Mutations in a nanobody against a DUF4258 domain-containing protein from Bacillaceae

The target is a DUF4258 domain-containing protein from Bacillaceae.

Target sequence: MKERERGRLRNDHMKAYWEKEMEAIREVVLSGENILSSHIINQMNKRNISVQEVAATLLNGKIVEGYDIGDYSGYRNPNIFRTVVCELRENYYVIVGLALSYSGSTIKIENFNTVYSRNNFTKKIQCLISY

Starting nanobody, numbered sequentially from its first residue: QVQLVESGGGLVQPGRSLRLSCAASGYPVENYIMAWYRQAPGKQRELVASIFLDGSTKYADSVKGRFTISRDNGKNTVYLQMNSLKPEDTAVYYCNVRNQDYWGQGTQVTVSS

Co-folded model of the target and the binder:
Amino acid sequence: MKERERGRLRNDHMKAYWEKEMEAIREVVLSGENILSSHIINQMNKRNISVQEVAATLLNGKIVEGYDIGDYSGYRNPNIFRTVVCELRENYYVIVGLALSYSGSTIKIENFNTVYSRNNFTKKIQCLISY
Amino acid sequence: QVQLVESGGGLVQPGRSLRLSCAASGYPVENYIMAWYRQAPGKQRELVASIFLDGSTKYADSVKGRFTISRDNGKNTVYLQMNSLKPEDTAVYYCNVRNQDYWGQGTQVTVSS
């Protein structure tokens, strides 16, 4: 099974669970907890993405892609992965890749794997939001 | 969670205007990308207008130039000004924070002679 097809099948199967994860992510943002490392801040500066844009993406976006530990043979991240997308203004999208972990029912943001933006509706954005 | 209540719908003749209101509580509307949606009988719910955090707006092609979304942060309220109404604008109108799965009752707009 192709990586995207397997991810799509799991995404459909886990949609309700992703909404709970998205709620938890929003709670972290609203708490004011510092969740950004110096490494991801440096990538954001190179890509002209502000802390405010990342916070807005997590507060207003939705999870569109996700992988769990062992979802496919190539996945080696010790945490679960989620892609959050938000159209912050017309034809401007911010994409945030997050590593999450669970401690009981508590969800923690462990890392920001990637932060990037896209102008205009591209094939990449279409693939992310069509699932 | 943001609590949202729609109002201002009604029965109007073609060519007339209505202003819909969406009163929010719980969280300040300026922190959220707010949107109006509509759903006609037998059709899918569609995005009508959005207002982004920086105040910029986006409209469905079918309403551009006729509808205006706006926000009053002091009243914690979002509006949809609907001008030059057409029968095809008949629908239940909903406001929501974009990308949330909660929907209230909405407000009915009926455009008929």

The structures and outcomes below were all computed, not measured, so every statement about binding is a prediction drawn from a model.

Leu53Phe + Lys58Tyr + Asn99Asp in the binder was expected to lower affinity for the target by a wide margin relative to the reference, meaning the best design so far, here the starting nanobody. The reference was kept. In it, Leu53 in CDR2 sat against the target's Ala56, and Lys58, also in CDR2, formed a salt bridge with the target's Glu87 and lay along Glu90. In CDR3, the side chain of Asn99 hydrogen-bonded to the backbone of the target's Asn60 and rested on Gly61 and Lys62. The mutant gave no binding arrangement that could be trusted, so its new contacts cannot be read. Replacing a neutral amide with a charge at 99 may have contributed, but three mutations came together and none can be singled out.

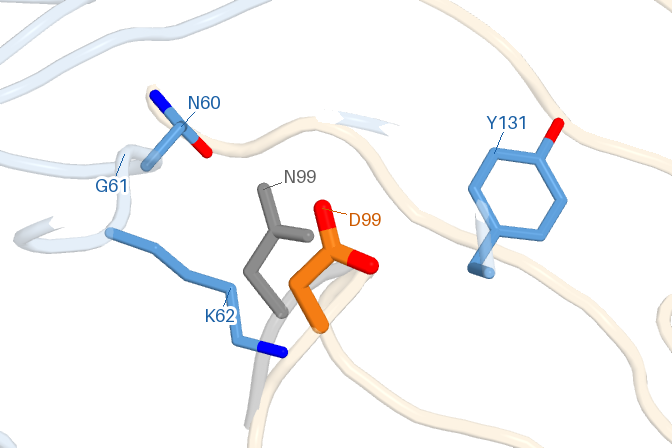
Asn99Asp in the binder, with the old side chain in gray, the new one in orange and the target's Asn60, Gly61, Lys62 and Tyr131 in blue. Throughout, dashed lines are the polar contacts of just the one model drawn; a bond that most other predictions lack is treated as absent in the text.

With Tyr27Gly + Tyr32Thr + Thr57Ile, binding was predicted to come out far weaker than for the reference, which stayed in place. Tyr32, in CDR1, had rested on the target's Leu59. Tyr27, in the same loop, had no lasting contact, and Thr57 in CDR2 only brushed the target's Glu90. Again the model did not settle on a reliable position for the mutant. Two of the three mutations removed a large aromatic ring from CDR1, which is a plausible source of the trouble, although the set does not show which one mattered.

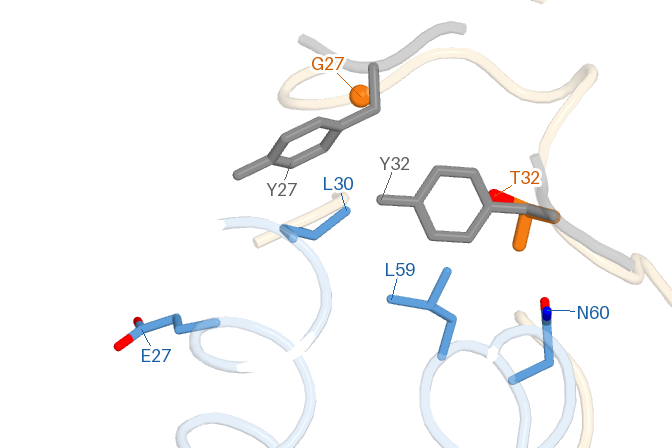
Tyr32Thr and Tyr27Gly in the binder, shown with the target's Glu27, Leu30, Leu59 and Asn60.

Modeling suggested that, upon Asp101Asn + Tyr102Lys, the binder gained affinity for the target, and this mutant became the new reference. Both positions are in CDR3, and neither had held a steady contact before. Afterwards Asn101 hydrogen-bonded to the target's Glu19 and lay against it, while Lys102 formed a salt bridge with the target's Glu23. The likely reason is charge: this stretch of target helix is acidic, and the pair of mutations exchanged a negative side chain for a neutral one and added a positive one. How the gain divides between them is unknown.

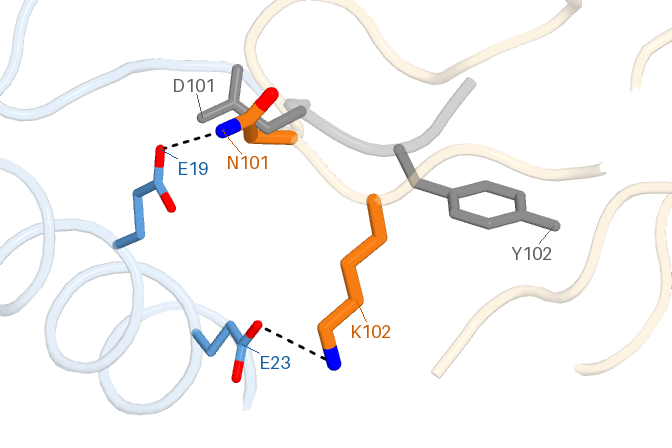
Asp101Asn and Tyr102Lys in the binder, facing the target's Glu19 and Glu23.

The Ile33Val + Ser56Arg + Asn99Asp mutant's predicted affinity for the target decreased sharply, so the reference did not change. Ile33 in CDR1 had made a backbone hydrogen bond to the target's Asn60 and packed on Asn60 and Leu88. Val33 kept the hydrogen bond but lost the packing. Ser56 in CDR2 had only grazed the target's Arg89, and Arg56 found no steady partner. Asp99 lost the hydrogen bond to the backbone of Asn60 and merely skimmed Lys62. The salt bridge from Lys58 to Glu87 also disappeared, while Tyr32, Asp54 and Val97 picked up some packing on the target. A smaller side chain at 33 and the lost hydrogen bond at 99 both fit the decline, but the mutations were not separated.

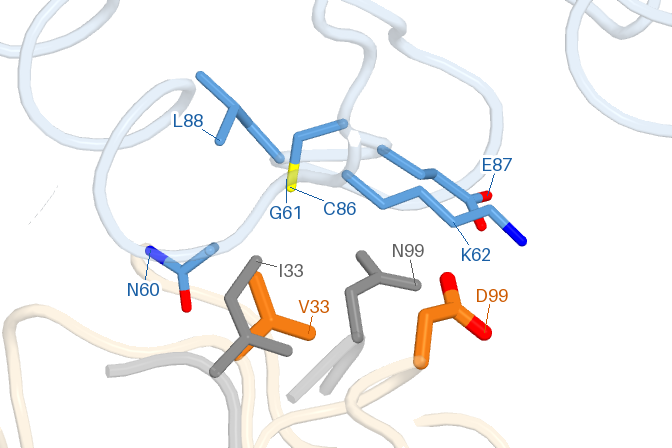
Ile33Val and Asn99Asp in the binder, shown with the target's Asn60, Gly61, Lys62, Cys86, Glu87 and Leu88.

Next to the reference, the Gln100His mutant was predicted to bind the target better, and it was carried forward. Gln100, in CDR3, had packed on the target's Arg26. His100 kept that packing and added two side-chain hydrogen bonds, one to Arg26 and one to the backbone of Leu59. Because this was a single mutation, the predicted gain belongs to it, and the extra polar contacts are the probable reason.

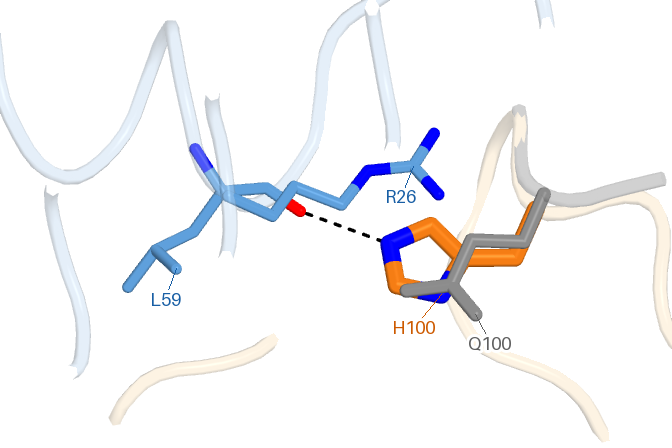
Gln100His in the binder, shown with the target's Arg26 and Leu59.

In the modeling, Tyr32Val appeared to compromise binding severely, and the reference was retained. Tyr32 was by now touching the target's Leu30, Leu59 and Asn60 only lightly. Val32 actually packed on Leu59, yet the neighboring Asn31 lost its backbone hydrogen bond to Asn60. Valine is much smaller than tyrosine and has no ring, so the loop may have been less well supported. The modest contacts of Tyr32 do not by themselves account for so large a loss.

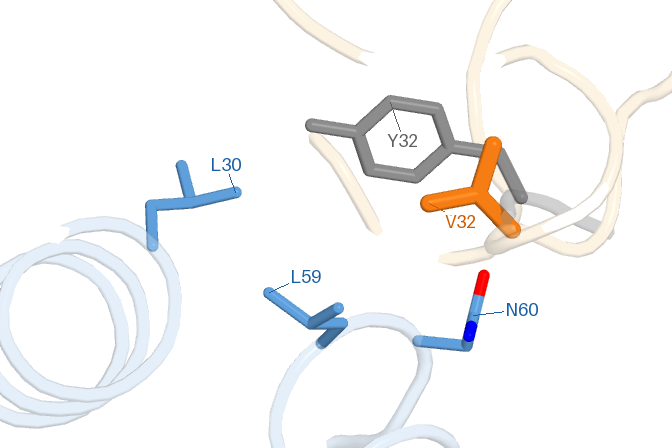
Tyr32Val in the binder, shown with the target's Leu30, Leu59 and Asn60.

Thr57Arg + His100Gln in the binder was expected to lower affinity for the target, and the reference was left as it was. Position 57 had no steady contact with either side chain. At 100, glutamine still packed on the target's Arg26, but the hydrogen bonds to Arg26 and to the backbone of Leu59 were gone. Their loss is the likelier explanation, since it mirrors the gain seen when histidine was introduced alone, though an effect of Arg57 was not ruled out.

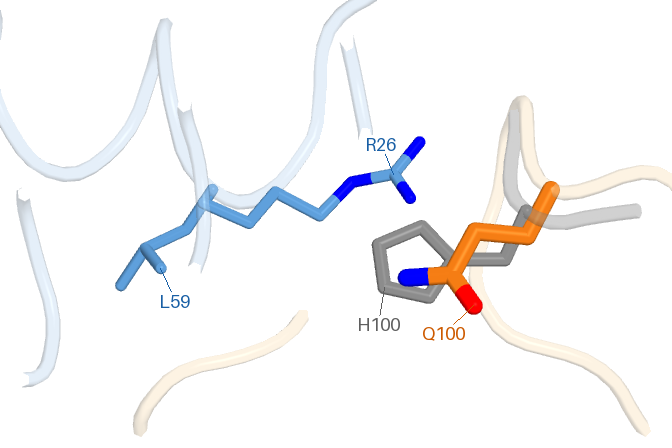
His100Gln in the binder, shown with the target's Arg26 and Leu59.

With Asn101Gln, binding was predicted to come out about equal to the reference, which was not replaced. Asn101 had hydrogen-bonded to the target's Glu19. Gln101 packed on Glu19 without that bond. Both side chains are neutral amides, differing mainly in length, which may be why the exchange cost so little.

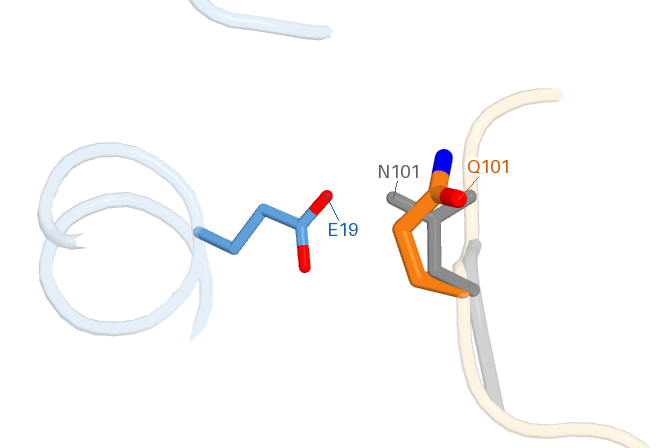
Asn101Gln in the binder, shown with the target's Glu19.

Modeling suggested that, upon Arg98Lys + Asn99Ile, the binder lost much of its affinity for the target, and the reference held. Arg98 in CDR3 had made only slight contact with the target's Asn60 and Glu87, and Lys98 made none that lasted. Ile99 packed on Asn60 and Gly61 but gave up the hydrogen bond to the backbone of Asn60 and the contact with Lys62. Elsewhere Leu53 gained packing on Ala56, and Ile33 lost its contact with Leu88. An isoleucine side chain cannot form hydrogen bonds, which offers a reason at 99, but Arg98Lys may have shared in the loss.

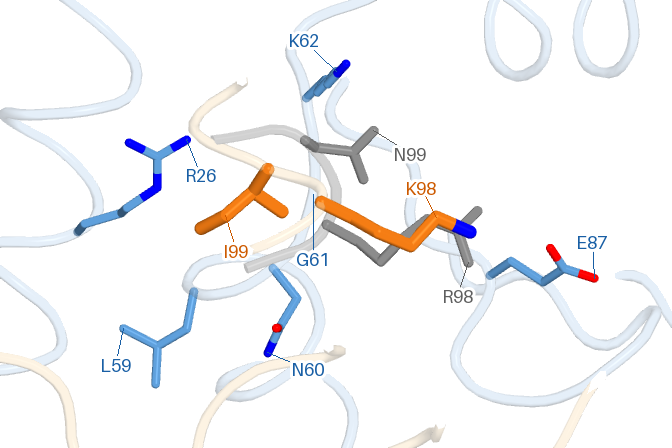
Asn99Ile and Arg98Lys in the binder, shown with the target's Arg26, Leu59, Asn60, Gly61, Lys62 and Glu87.

The Asp54Gln + Asn99Tyr + His100Ser mutant's predicted affinity for the target fell steeply, so the reference was unchanged. Position 54 in CDR2 grazed the target's Arg89 both before and after. Tyr99 packed on Asn60, Gly61, Lys62 and Ile129, and its side chain hydrogen-bonded to the backbone of Ile129 instead of Asn60. Ser100 kept none of the histidine's contacts with Arg26 and Leu59, probably because it is so much smaller. The broader contact at 99 evidently did not rescue the mutant, though the share of each mutation remains open.

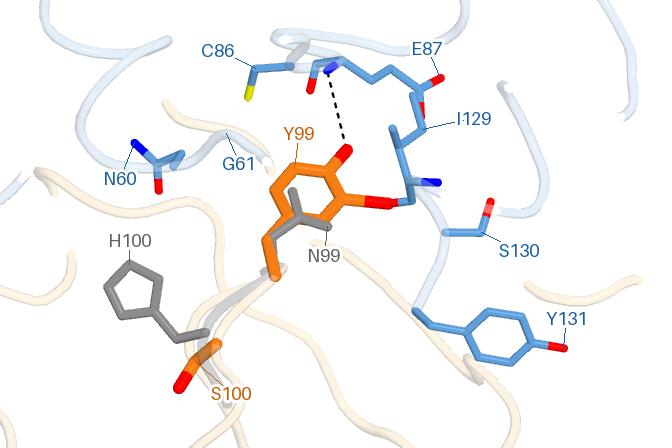
Asn99Tyr and His100Ser in the binder, shown with the target's Asn60, Gly61, Cys86, Glu87, Ile129, Ser130 and Tyr131.

Next to the reference, the Tyr27Gln + Asn31Leu + Ser56Lys mutant was predicted to bind the target better, and it took over as the reference. Tyr27 had packed on the target's Leu30, and Gln27 did the same. Leu31 kept the backbone hydrogen bond to Asn60 that Asn31 had made. Ser56 had brushed Arg89, and Lys56 made no steady contact. The listed contacts therefore do not explain the improvement, and it cannot be assigned to any one of the three mutations.

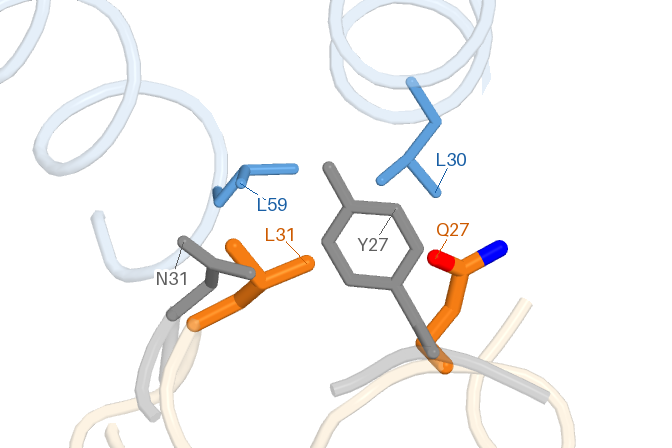
Asn31Leu and Tyr27Gln in the binder, shown with the target's Leu30 and Leu59.

In the modeling, Lys58Tyr appeared to be neutral for binding, and the reference stayed. Lys58 had held a salt bridge with the target's Glu87, whereas Tyr58 formed no steady contact. Losing the bridge at no clear predicted cost suggests that this charge pair, perhaps exposed to water, contributed little.

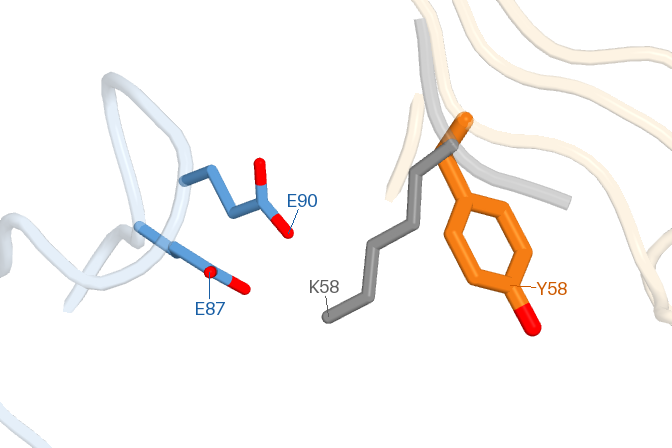
Lys58Tyr in the binder, shown with the target's Glu87 and Glu90.

His100Asp in the binder was expected to lower affinity for the target, and the reference was kept. Asp100 formed a salt bridge with Arg26, a sensible match of charges, but it lost the packing on Arg26 and the hydrogen bond to the backbone of Leu59. Val97, nearby in CDR3, also lost its packing on Asn60. The new charge pair apparently did not make up for the contacts that histidine had supplied.

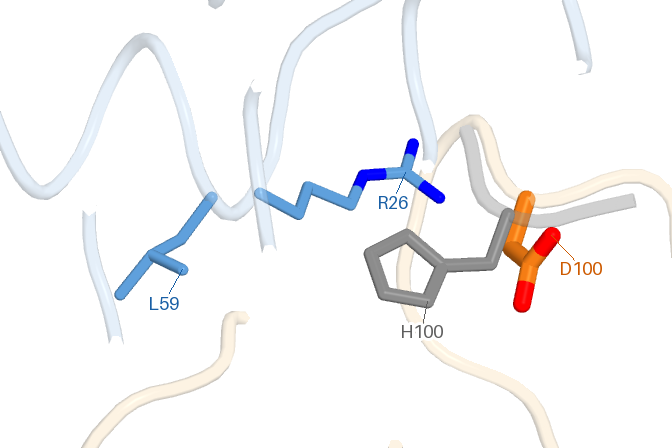
His100Asp in the binder, shown with the target's Arg26 and Leu59.

With Lys58Arg + Asn101Asp, binding was predicted to come out about equal to the reference, which was not displaced. Arg58 formed salt bridges with both Glu87 and Glu90, where Lys58 had reached only Glu87. Asp101 still packed on Glu19, but now placed a negative charge beside another. A benefit at 58 and a penalty at 101 could have canceled, or both could have been small.

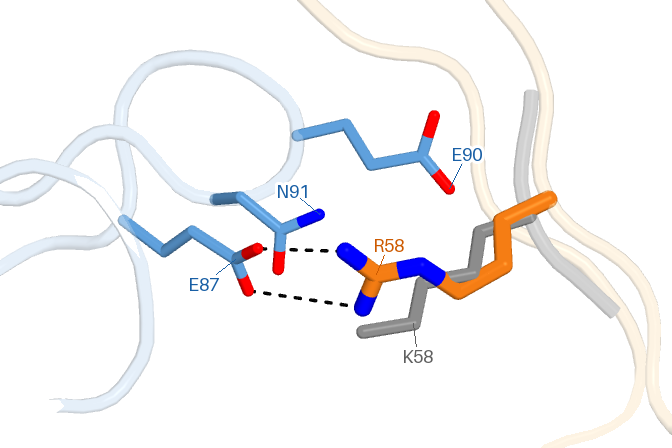
Lys58Arg in the binder, shown with the target's Glu87, Glu90 and Asn91.

Modeling suggested that, upon Ile33Phe + Arg98Ser, the binder lost a great deal of affinity for the target, and the reference remained. Phe33 kept the backbone hydrogen bond to Asn60 and the packing on it, but not the contact with Leu88. Ser98 still brushed Asn60 but no longer touched Glu87. Phenylalanine's bulky ring may fit poorly at 33, though the loss of arginine's charge at 98 could equally have contributed.

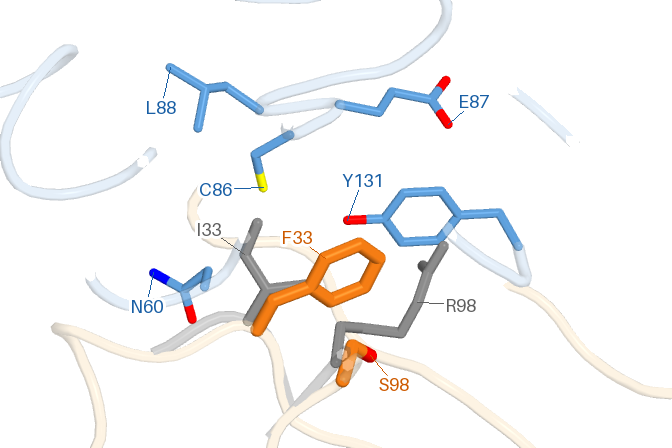
Ile33Phe and Arg98Ser in the binder, shown with the target's Asn60, Cys86, Glu87, Leu88 and Tyr131.

The Ile33Leu mutant's predicted affinity for the target was maintained, and the reference was not replaced. Leu33 kept the backbone hydrogen bond to Asn60 and the packing on it, while the contact with Leu88 and the Lys58 salt bridge with Glu87 were both lost. Leucine and isoleucine are similar in size and greasiness, which probably explains the tolerance.

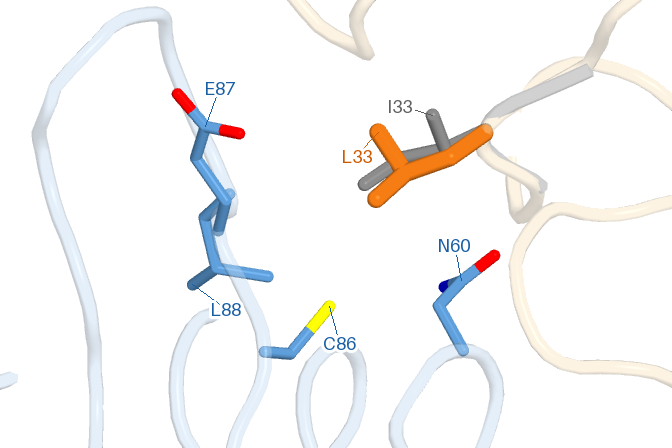
Ile33Leu in the binder, shown with the target's Asn60, Cys86, Glu87 and Leu88.

The overall best design was the mutant that introduced Tyr27Gln + Asn31Leu + Ser56Lys on top of Asp101Asn, Tyr102Lys and Gln100His. It was predicted to bind far better than the starting nanobody.

Best design: QVQLVESGGGLVQPGRSLRLSCAASGQPVELYIMAWYRQAPGKQRELVASIFLDGKTKYADSVKGRFTISRDNGKNTVYLQMNSLKPEDTAVYYCNVRNHNKWGQGTQVTVSS

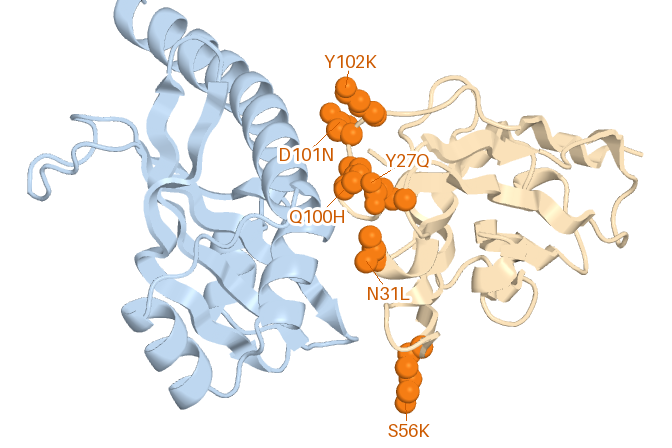
The whole complex of the best design, with the target in pale blue, the binder in pale orange and the side chains that differ from the start as orange spheres.

For this target, the predictions favor a binder whose CDR1 and CDR3 close around Asn60 and the neighboring helix. At binder position 99, they favor asparagine, whose side chain hydrogen-bonds to the backbone of Asn60. Aspartate, isoleucine and tyrosine all accompanied large predicted losses, though always alongside other mutations. At 100, histidine is the best-supported choice: it alone combined packing on Arg26 with hydrogen bonds to Arg26 and the backbone of Leu59, and aspartate was predicted to be worse even with a salt bridge.

At 33, a medium-sized greasy side chain is favored. Isoleucine and leucine were predicted to be equivalent, while valine and phenylalanine appeared only in poor combinations. At 32, tyrosine is worth keeping, since valine alone was predicted to be very damaging, even though the contacts do not fully show why.

Facing the acidic residues Glu19 and Glu23, the predictions favor a neutral amide at 101, either asparagine or glutamine, and lysine at 102, although the benefit of lysine was never tested apart from its partner. Aspartate at 101 offers no evident advantage. Position 58 is flexible: its salt bridge with Glu87 looks dispensable. Glutamine at 27, leucine at 31 and lysine at 56 are favored only as a set. Arginine at 98 is the cautious choice, because both replacements came with large predicted losses but neither was tested alone. What to avoid, above all, is trading the polar contacts of 99 and 100 for bulk or charge.